The target is the acetolactate synthase small subunit from Actinomycetota.

Target sequence: MSALTASSNASSTGSSTTRHTLSVLVEDKPAVLARVASLFARRAFNIHSLAVGPTEHPALSRITVVVDVEDSPLEQVVKQLNKLVNVLKVVELEPETSVQREVLLVKVRADATTRGQVLDVVNVFRAAVVDVAPEAMTIEAIGAPEKNAALLKVLDPFGVREIVQSGVVAVGRGSRSITDRALRSA

Starting minibinder sequence: RMPMIRMLRKEAKRILRQMGYDPKDFRLNLFIKDGKKDGKDVSIYSYVFVDKDDDPIVIEFEVVN

All structures and binding effects here are computed rather than measured, and may be mistaken.

Step 1. The binder's Asn65, in a loop at the end of the chain, only grazes the target's Ser2. What happens on swapping asparagine 65 to isoleucine?

Result: Predicted binding is about the same, and the swap is not kept. Ile65 finds no lasting contact with the target, so its nonpolar surface probably goes unused.

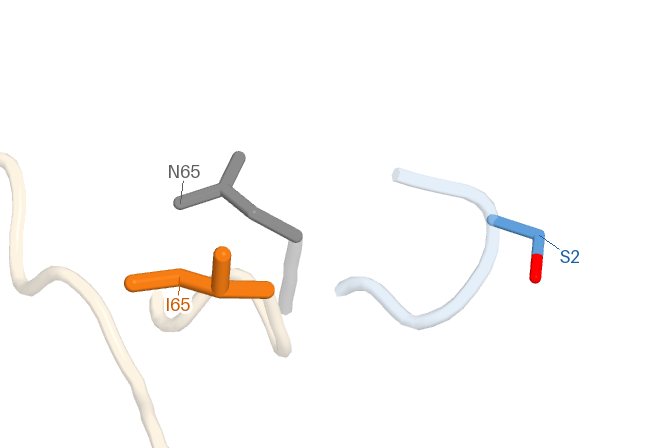
Asparagine 65 to isoleucine, with the old side chain in gray, the new one in orange and the target's Ser2 in blue. Dashes in these pictures mark polar contacts in a single prediction; the text counts only contacts that most of the models share.

Step 2. Ile15, in the binder's helix, has no stable contact with the target. How does isoleucine 15 to valine fare?

Result: The two designs are about level in silico, so Ile15 stays. Val15 also makes no lasting contact, and the helix seems to tolerate a slightly smaller side chain here.

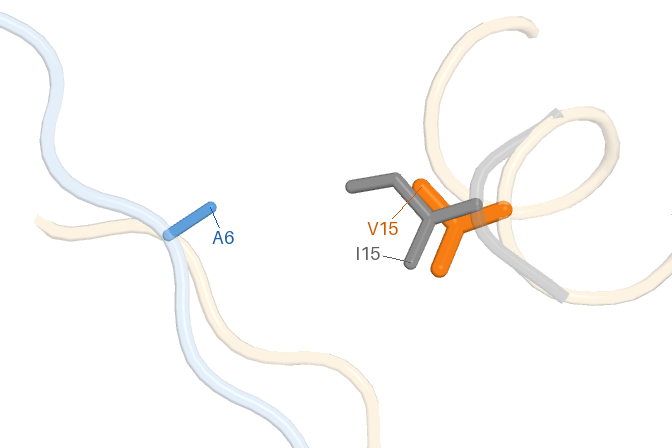
Isoleucine 15 to valine, shown with the target's Ala6.

Step 3. Pro56, in the binder's third strand, rests against the target's Phe125 and Lys147 and makes a backbone hydrogen bond to its Asn9. What does proline 56 to valine do?

Result: The variant is expected to be a much stronger binder and becomes the best design so far. Val56 keeps the same partners. Elsewhere, the binder's Arg27 no longer sits near the like charge of the target's Arg126, and the binder's Val58 stops leaning on Asn9. Valine favors an extended backbone, whereas proline distorts strands, so a more regular strand is a likely reason, perhaps aided by less repulsion.

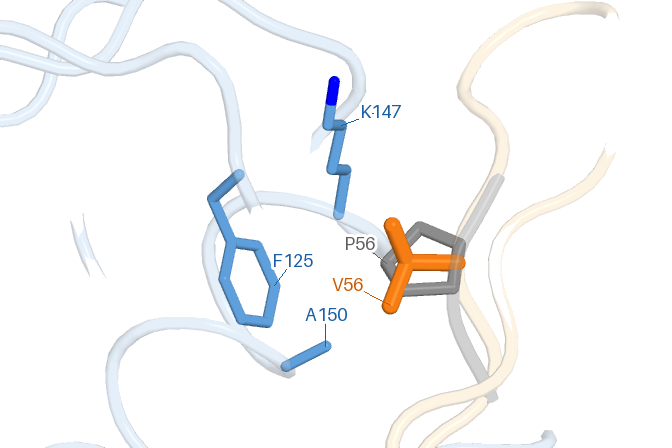
Proline 56 to valine, with the target's Phe125, Lys147 and Ala150.

Step 4. Next along the binder's strand, Ile57 just brushes the target's Asn9. With Val56 in place, what comes of isoleucine 57 to valine?

Result: The calculation has no real preference, and Ile57 remains. Val57 brushes Asn9 in the same way, suggesting that the extra carbon matters little.

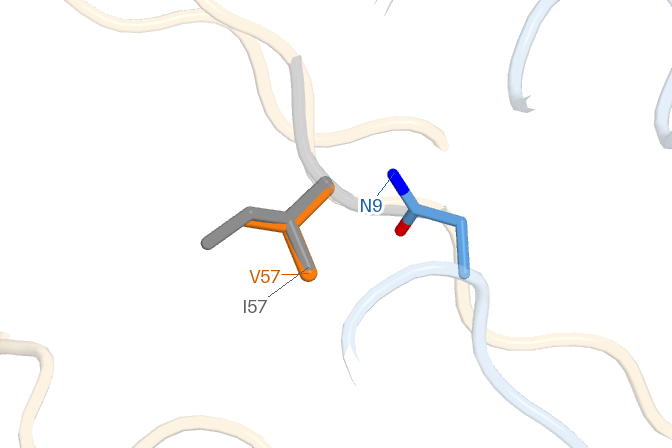
Isoleucine 57 to valine, beside the target's Asn9.

Step 5. What about a deeper trim at that same light contact with Asn9, isoleucine 57 to alanine?

Result: Predicted binding again holds steady, and the swap is set aside. Ala57 still grazes Asn9, so bulk appears unnecessary here.

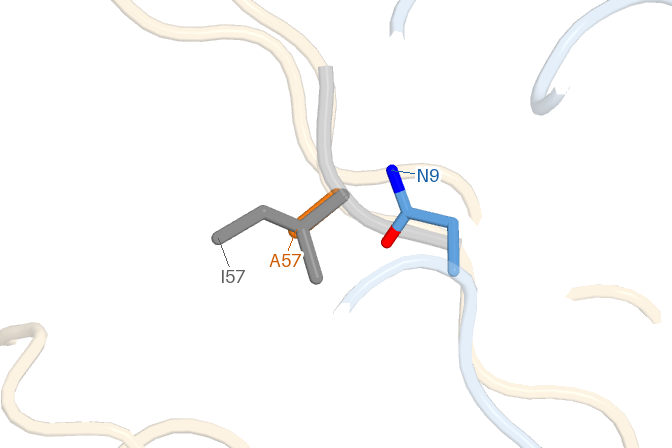
Isoleucine 57 to alanine, beside the target's Asn9.

Step 6. What if the residue brushing Asn9 takes on a charge, through isoleucine 57 to aspartate?

Result: This swap is expected to hurt badly and is dropped. Asp57 has the same faint contact with Asn9, so the contacts do not explain the loss. Since valine and alanine are tolerated, the cause is probably aspartate's charge or its poor fit to strands, rather than its size.

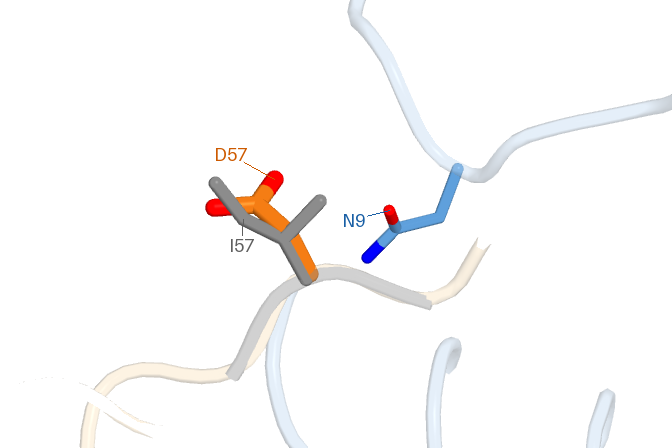
Isoleucine 57 to aspartate, beside the target's Asn9.

Step 7. Ser46, in the binder's second strand, lies against Val154 in a target helix. What is the effect of serine 46 to asparagine?

Result: Predicted binding is stronger, and Asn46 joins Val56 in the best design so far. Asn46 still meets Val154, while the binder's Val58 loses touch with the target's Lys153. The longer side chain may fill the space beside Val154 better, though it gains no new partner.

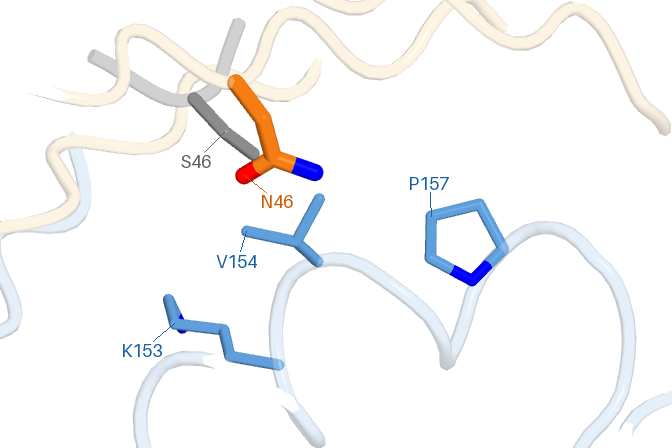
Serine 46 to asparagine, with the target's Lys153, Val154 and Pro157.

Step 8. Phe31, in the binder's first strand, nestles among the target's Asp120, Val121, Val124 and Val154. How does the design respond to phenylalanine 31 to histidine?

Result: The calculation strongly disfavors it, and Phe31 stays. The variant cannot be placed reliably on the target, so its contacts are unknown. A smaller, more polar ring probably suits this valine-rich patch poorly.

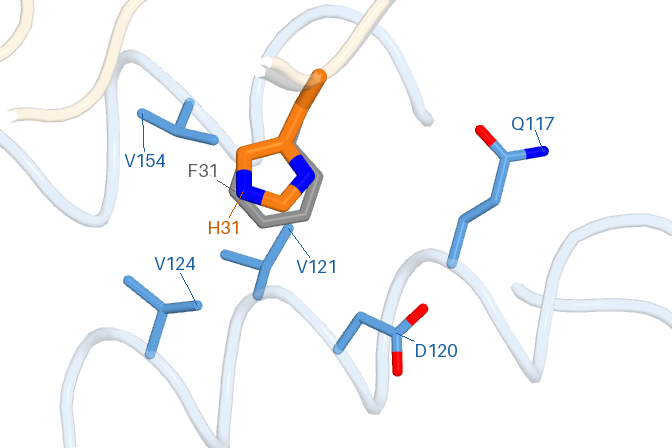
Phenylalanine 31 to histidine, overlaid on the earlier design's pose, with the target's Gln117, Asp120, Val121, Val124 and Val154.

Step 9. Also in the binder's first strand, Asn29 touches the target's Val124, while Gly35 has no regular partner. What follows from asparagine 29 to tyrosine together with glycine 35 to methionine?

Result: The pair outperforms the best design so far in silico, and both swaps are carried forward. Tyr29 lies against Val124, and Met35 reaches the target's Pro157. Either could help by covering nonpolar surface, but neither is tested alone, so the credit cannot be divided.

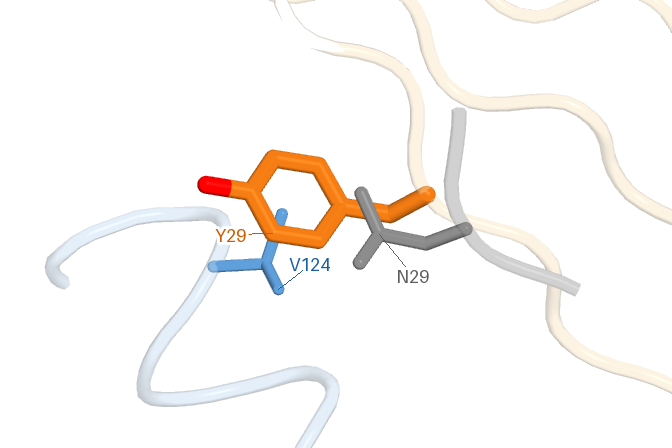
Asparagine 29 to tyrosine, with the target's Val124.

Step 10. Ile59, in the binder's third strand, makes only glancing contact with the target's Ser7 and Ser8. What does isoleucine 59 to tyrosine bring?

Result: Predicted binding is far weaker, so Ile59 is retained. Tyr59 meets the target's Ala6, but the binder's Leu8 parts from the target's Leu4. The binder also loses a hydrogen bond from Val58 to the target's Asn9, and the backbone pairing of Val64 with the target's Ala3. The large ring plausibly displaces the target strand that runs alongside.

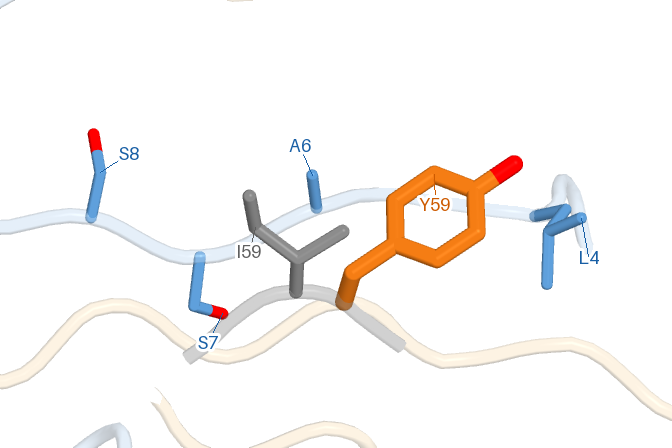
Isoleucine 59 to tyrosine, with the target's Leu4, Ala6, Ser7 and Ser8.

Step 11. The binder's Phe31 still sits among the target's Asp120, Val121, Val124 and Val154. What happens when phenylalanine 31 to tyrosine adds a hydroxyl?

Result: The variant is expected to be a weaker binder and is not adopted. Tyr31 forms a hydrogen bond with Asp120 and keeps the other contacts, except that with Val124. The new bond apparently fails to repay the lost packing or the cost of taking a hydroxyl out of water. As with histidine, a more polar ring seems a poorer match.

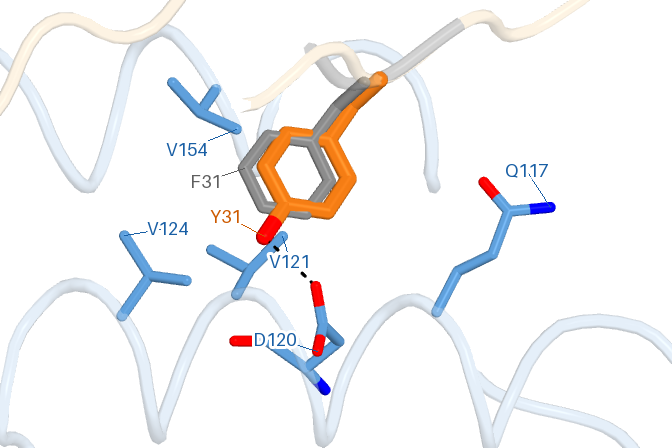
Phenylalanine 31 to tyrosine, with the target's Gln117, Asp120, Val121, Val124 and Val154.

Step 12. Ile44, in the binder's second strand, presses against the target's Pro157. Does isoleucine 44 to leucine make a difference?

Result: It underperforms in silico, and Ile44 stays. Leu44 also touches Pro157, so the contacts leave the loss unexplained. Isoleucine branches closer to the backbone, which may suit the strand or the local fit better.

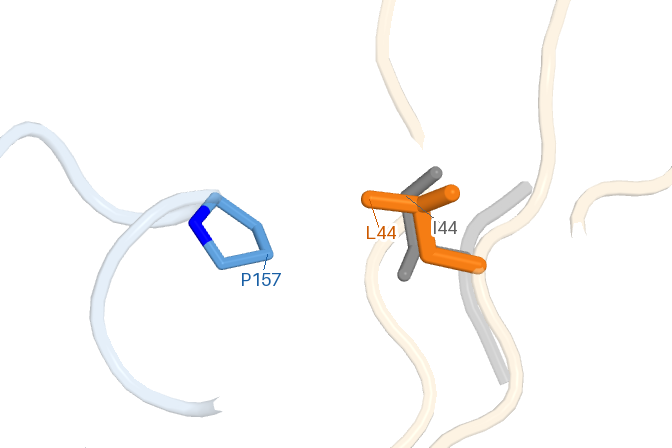
Isoleucine 44 to leucine, with the target's Pro157.

Step 13. Arg9, in the binder's helix, has no lasting target contact. Glu60, in its third strand, pairs backbones with the target's Ser7 and lies along the target's Lys153, forming a salt bridge. How do arginine 9 to lysine and glutamate 60 to serine fare together?

Result: Predicted binding is essentially unchanged, and neither swap is kept. Lys9 gains no partner, while Ser60 keeps the Ser7 bond but gives up Lys153. The salt bridge may be worth little, unless the two swaps offset each other.

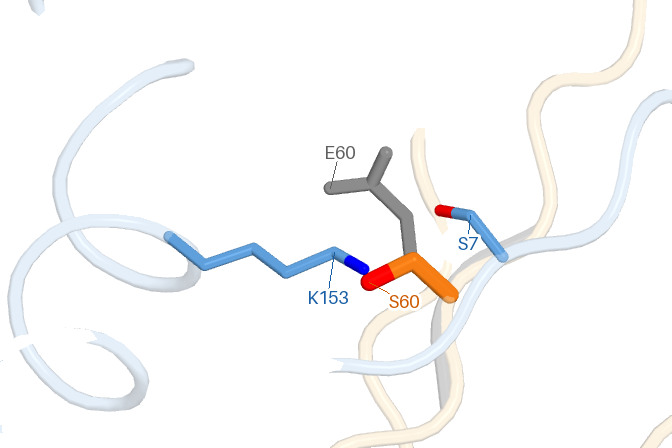
Glutamate 60 to serine, with the target's Ser7 and Lys153.

Step 14. Asp54, in the binder's third strand, sits against the target's Arg126 in a salt bridge and has a backbone hydrogen bond to the target's Lys147. What comes of aspartate 54 to threonine?

Result: The swap is expected to hurt, so Asp54 remains. Thr54 only skims Arg126 and Lys147, and the salt bridge between the binder's Glu60 and the target's Lys153 also disappears. A neutral side chain probably cannot hold this positively charged spot as aspartate does.

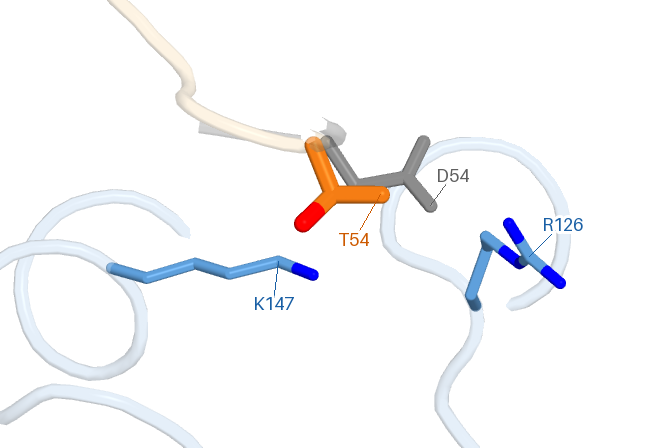
Aspartate 54 to threonine, with the target's Arg126 and Lys147.

Step 15. The binder's Glu60 bonds to the target's Ser7 through its backbone and to Lys153 through its charge. What does glutamate 60 to serine do alone?

Result: It is neither favored nor disfavored by the calculation, and Glu60 stays. Ser60 again preserves the backbone bond and loses Lys153. This salt bridge therefore looks dispensable, perhaps because water competes for both charges.

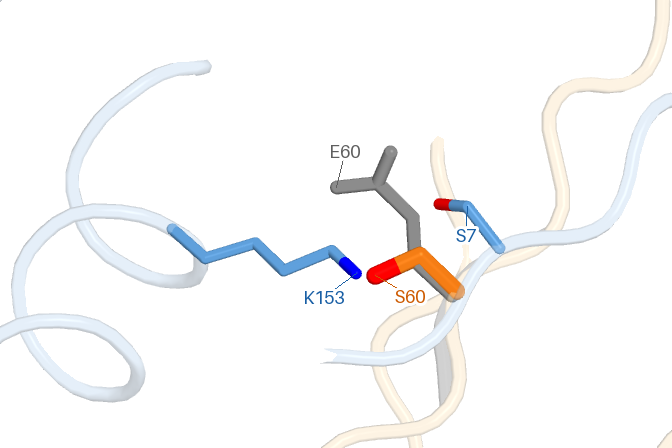
Glutamate 60 to serine, shown with Ser7 and Lys153 of the target.

Step 16. The binder's Arg9 has no steady partner, and its Val50, in the second strand, lightly touches the target's Val124. What about arginine 9 to lysine with valine 50 to isoleucine?

Result: The variant performs about equally in silico and is not carried forward. Lys9 remains unengaged, and Ile50 still only grazes Val124. The binder's Asp54 gains a salt bridge to the target's Lys147, but loses its backbone bond there and its packing against Arg126, while the binder's Val56 picks up the target's Ala150. These shifts may roughly cancel.

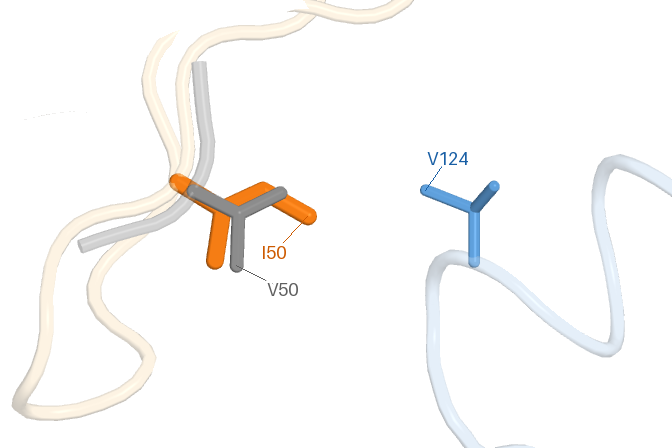
Valine 50 to isoleucine, with the target's Val124.

Step 17. Met19, in the binder's helix, rests on the target's Ala10, and Glu60 engages the target's Ser7 and Lys153. What is the effect of methionine 19 to glutamine plus glutamate 60 to serine?

Result: No clear change in binding is predicted, so the best design so far stands. Gln19 keeps Ala10 and adds a hydrogen bond to the target's Ser8, while Ser60 holds only Ser7. The new bond may merely replace one to water.

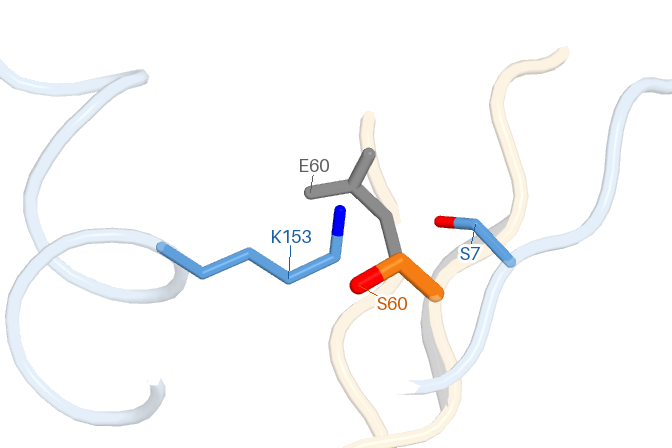
Glutamate 60 to serine, alongside the target's Ser7 and Lys153.

Step 18. The binder's Ile57 still just brushes the target's Asn9. How does isoleucine 57 to valine fare now that Tyr29, Met35 and Asn46 are present?

Result: Predicted binding is once more about the same, and Ile57 is retained. Val57 grazes Asn9, and the binder's Glu60 loses its salt bridge to the target's Lys153, which again suggests that this bridge contributes little.

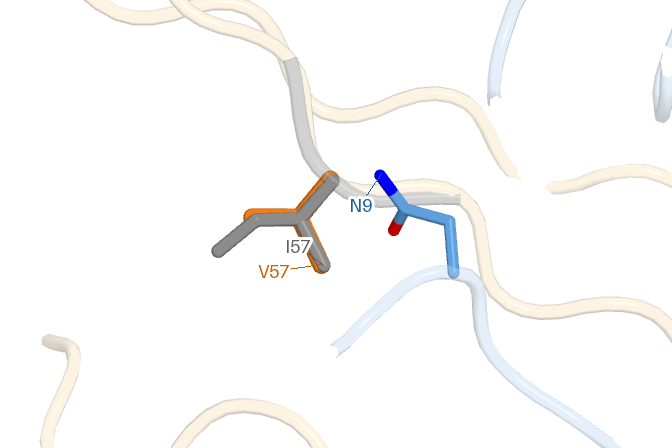
Isoleucine 57 to valine, with the target's Asn9.

The best design overall comes from step 9 and is expected to be a much stronger binder than the starting one. It carries proline 56 to valine, serine 46 to asparagine, asparagine 29 to tyrosine and glycine 35 to methionine.

Final sequence: RMPMIRMLRKEAKRILRQMGYDPKDFRLYLFIKDMKKDGKDVSIYNYVFVDKDDDVIVIEFEVVN

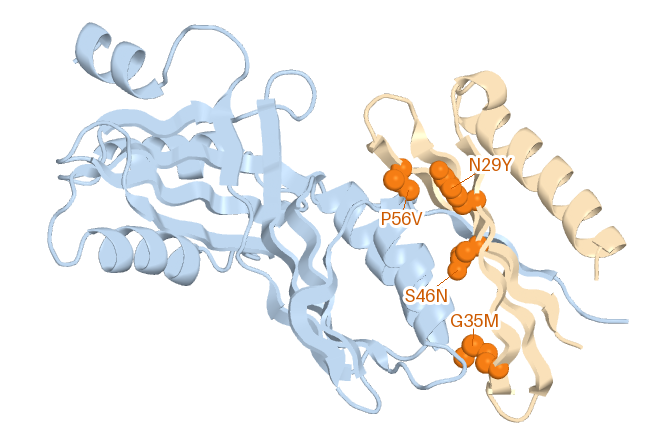
The whole final complex, with the target in pale blue, the binder in pale orange and the side chains that differ from the start as orange spheres.

Against this target, the predictions favor a binder whose third strand pairs with the target's N-terminal strand, through backbone bonds from binder positions 58, 60, 62 and 64 to Asn9, Ser7, Thr5 and Ala3. They strongly prefer valine to proline at 56, facing the target's Phe125 and Lys147. They also favor aspartate at 54, beside the target's Arg126, whereas the charge at 60 is optional.

Over the target's helices, the predictions favor mostly nonpolar cover: Phe31 among the target's valines and Ile44 on Pro157, with asparagine rather than serine at 46 against Val154. The binder's Tyr29 and Met35, on Val124 and Pro157, are favored as a pair. The binder swaps that the predictions advise against are a more polar ring at 31, leucine at 44, neutral threonine at 54, aspartate at 57 and a bulky tyrosine at 59.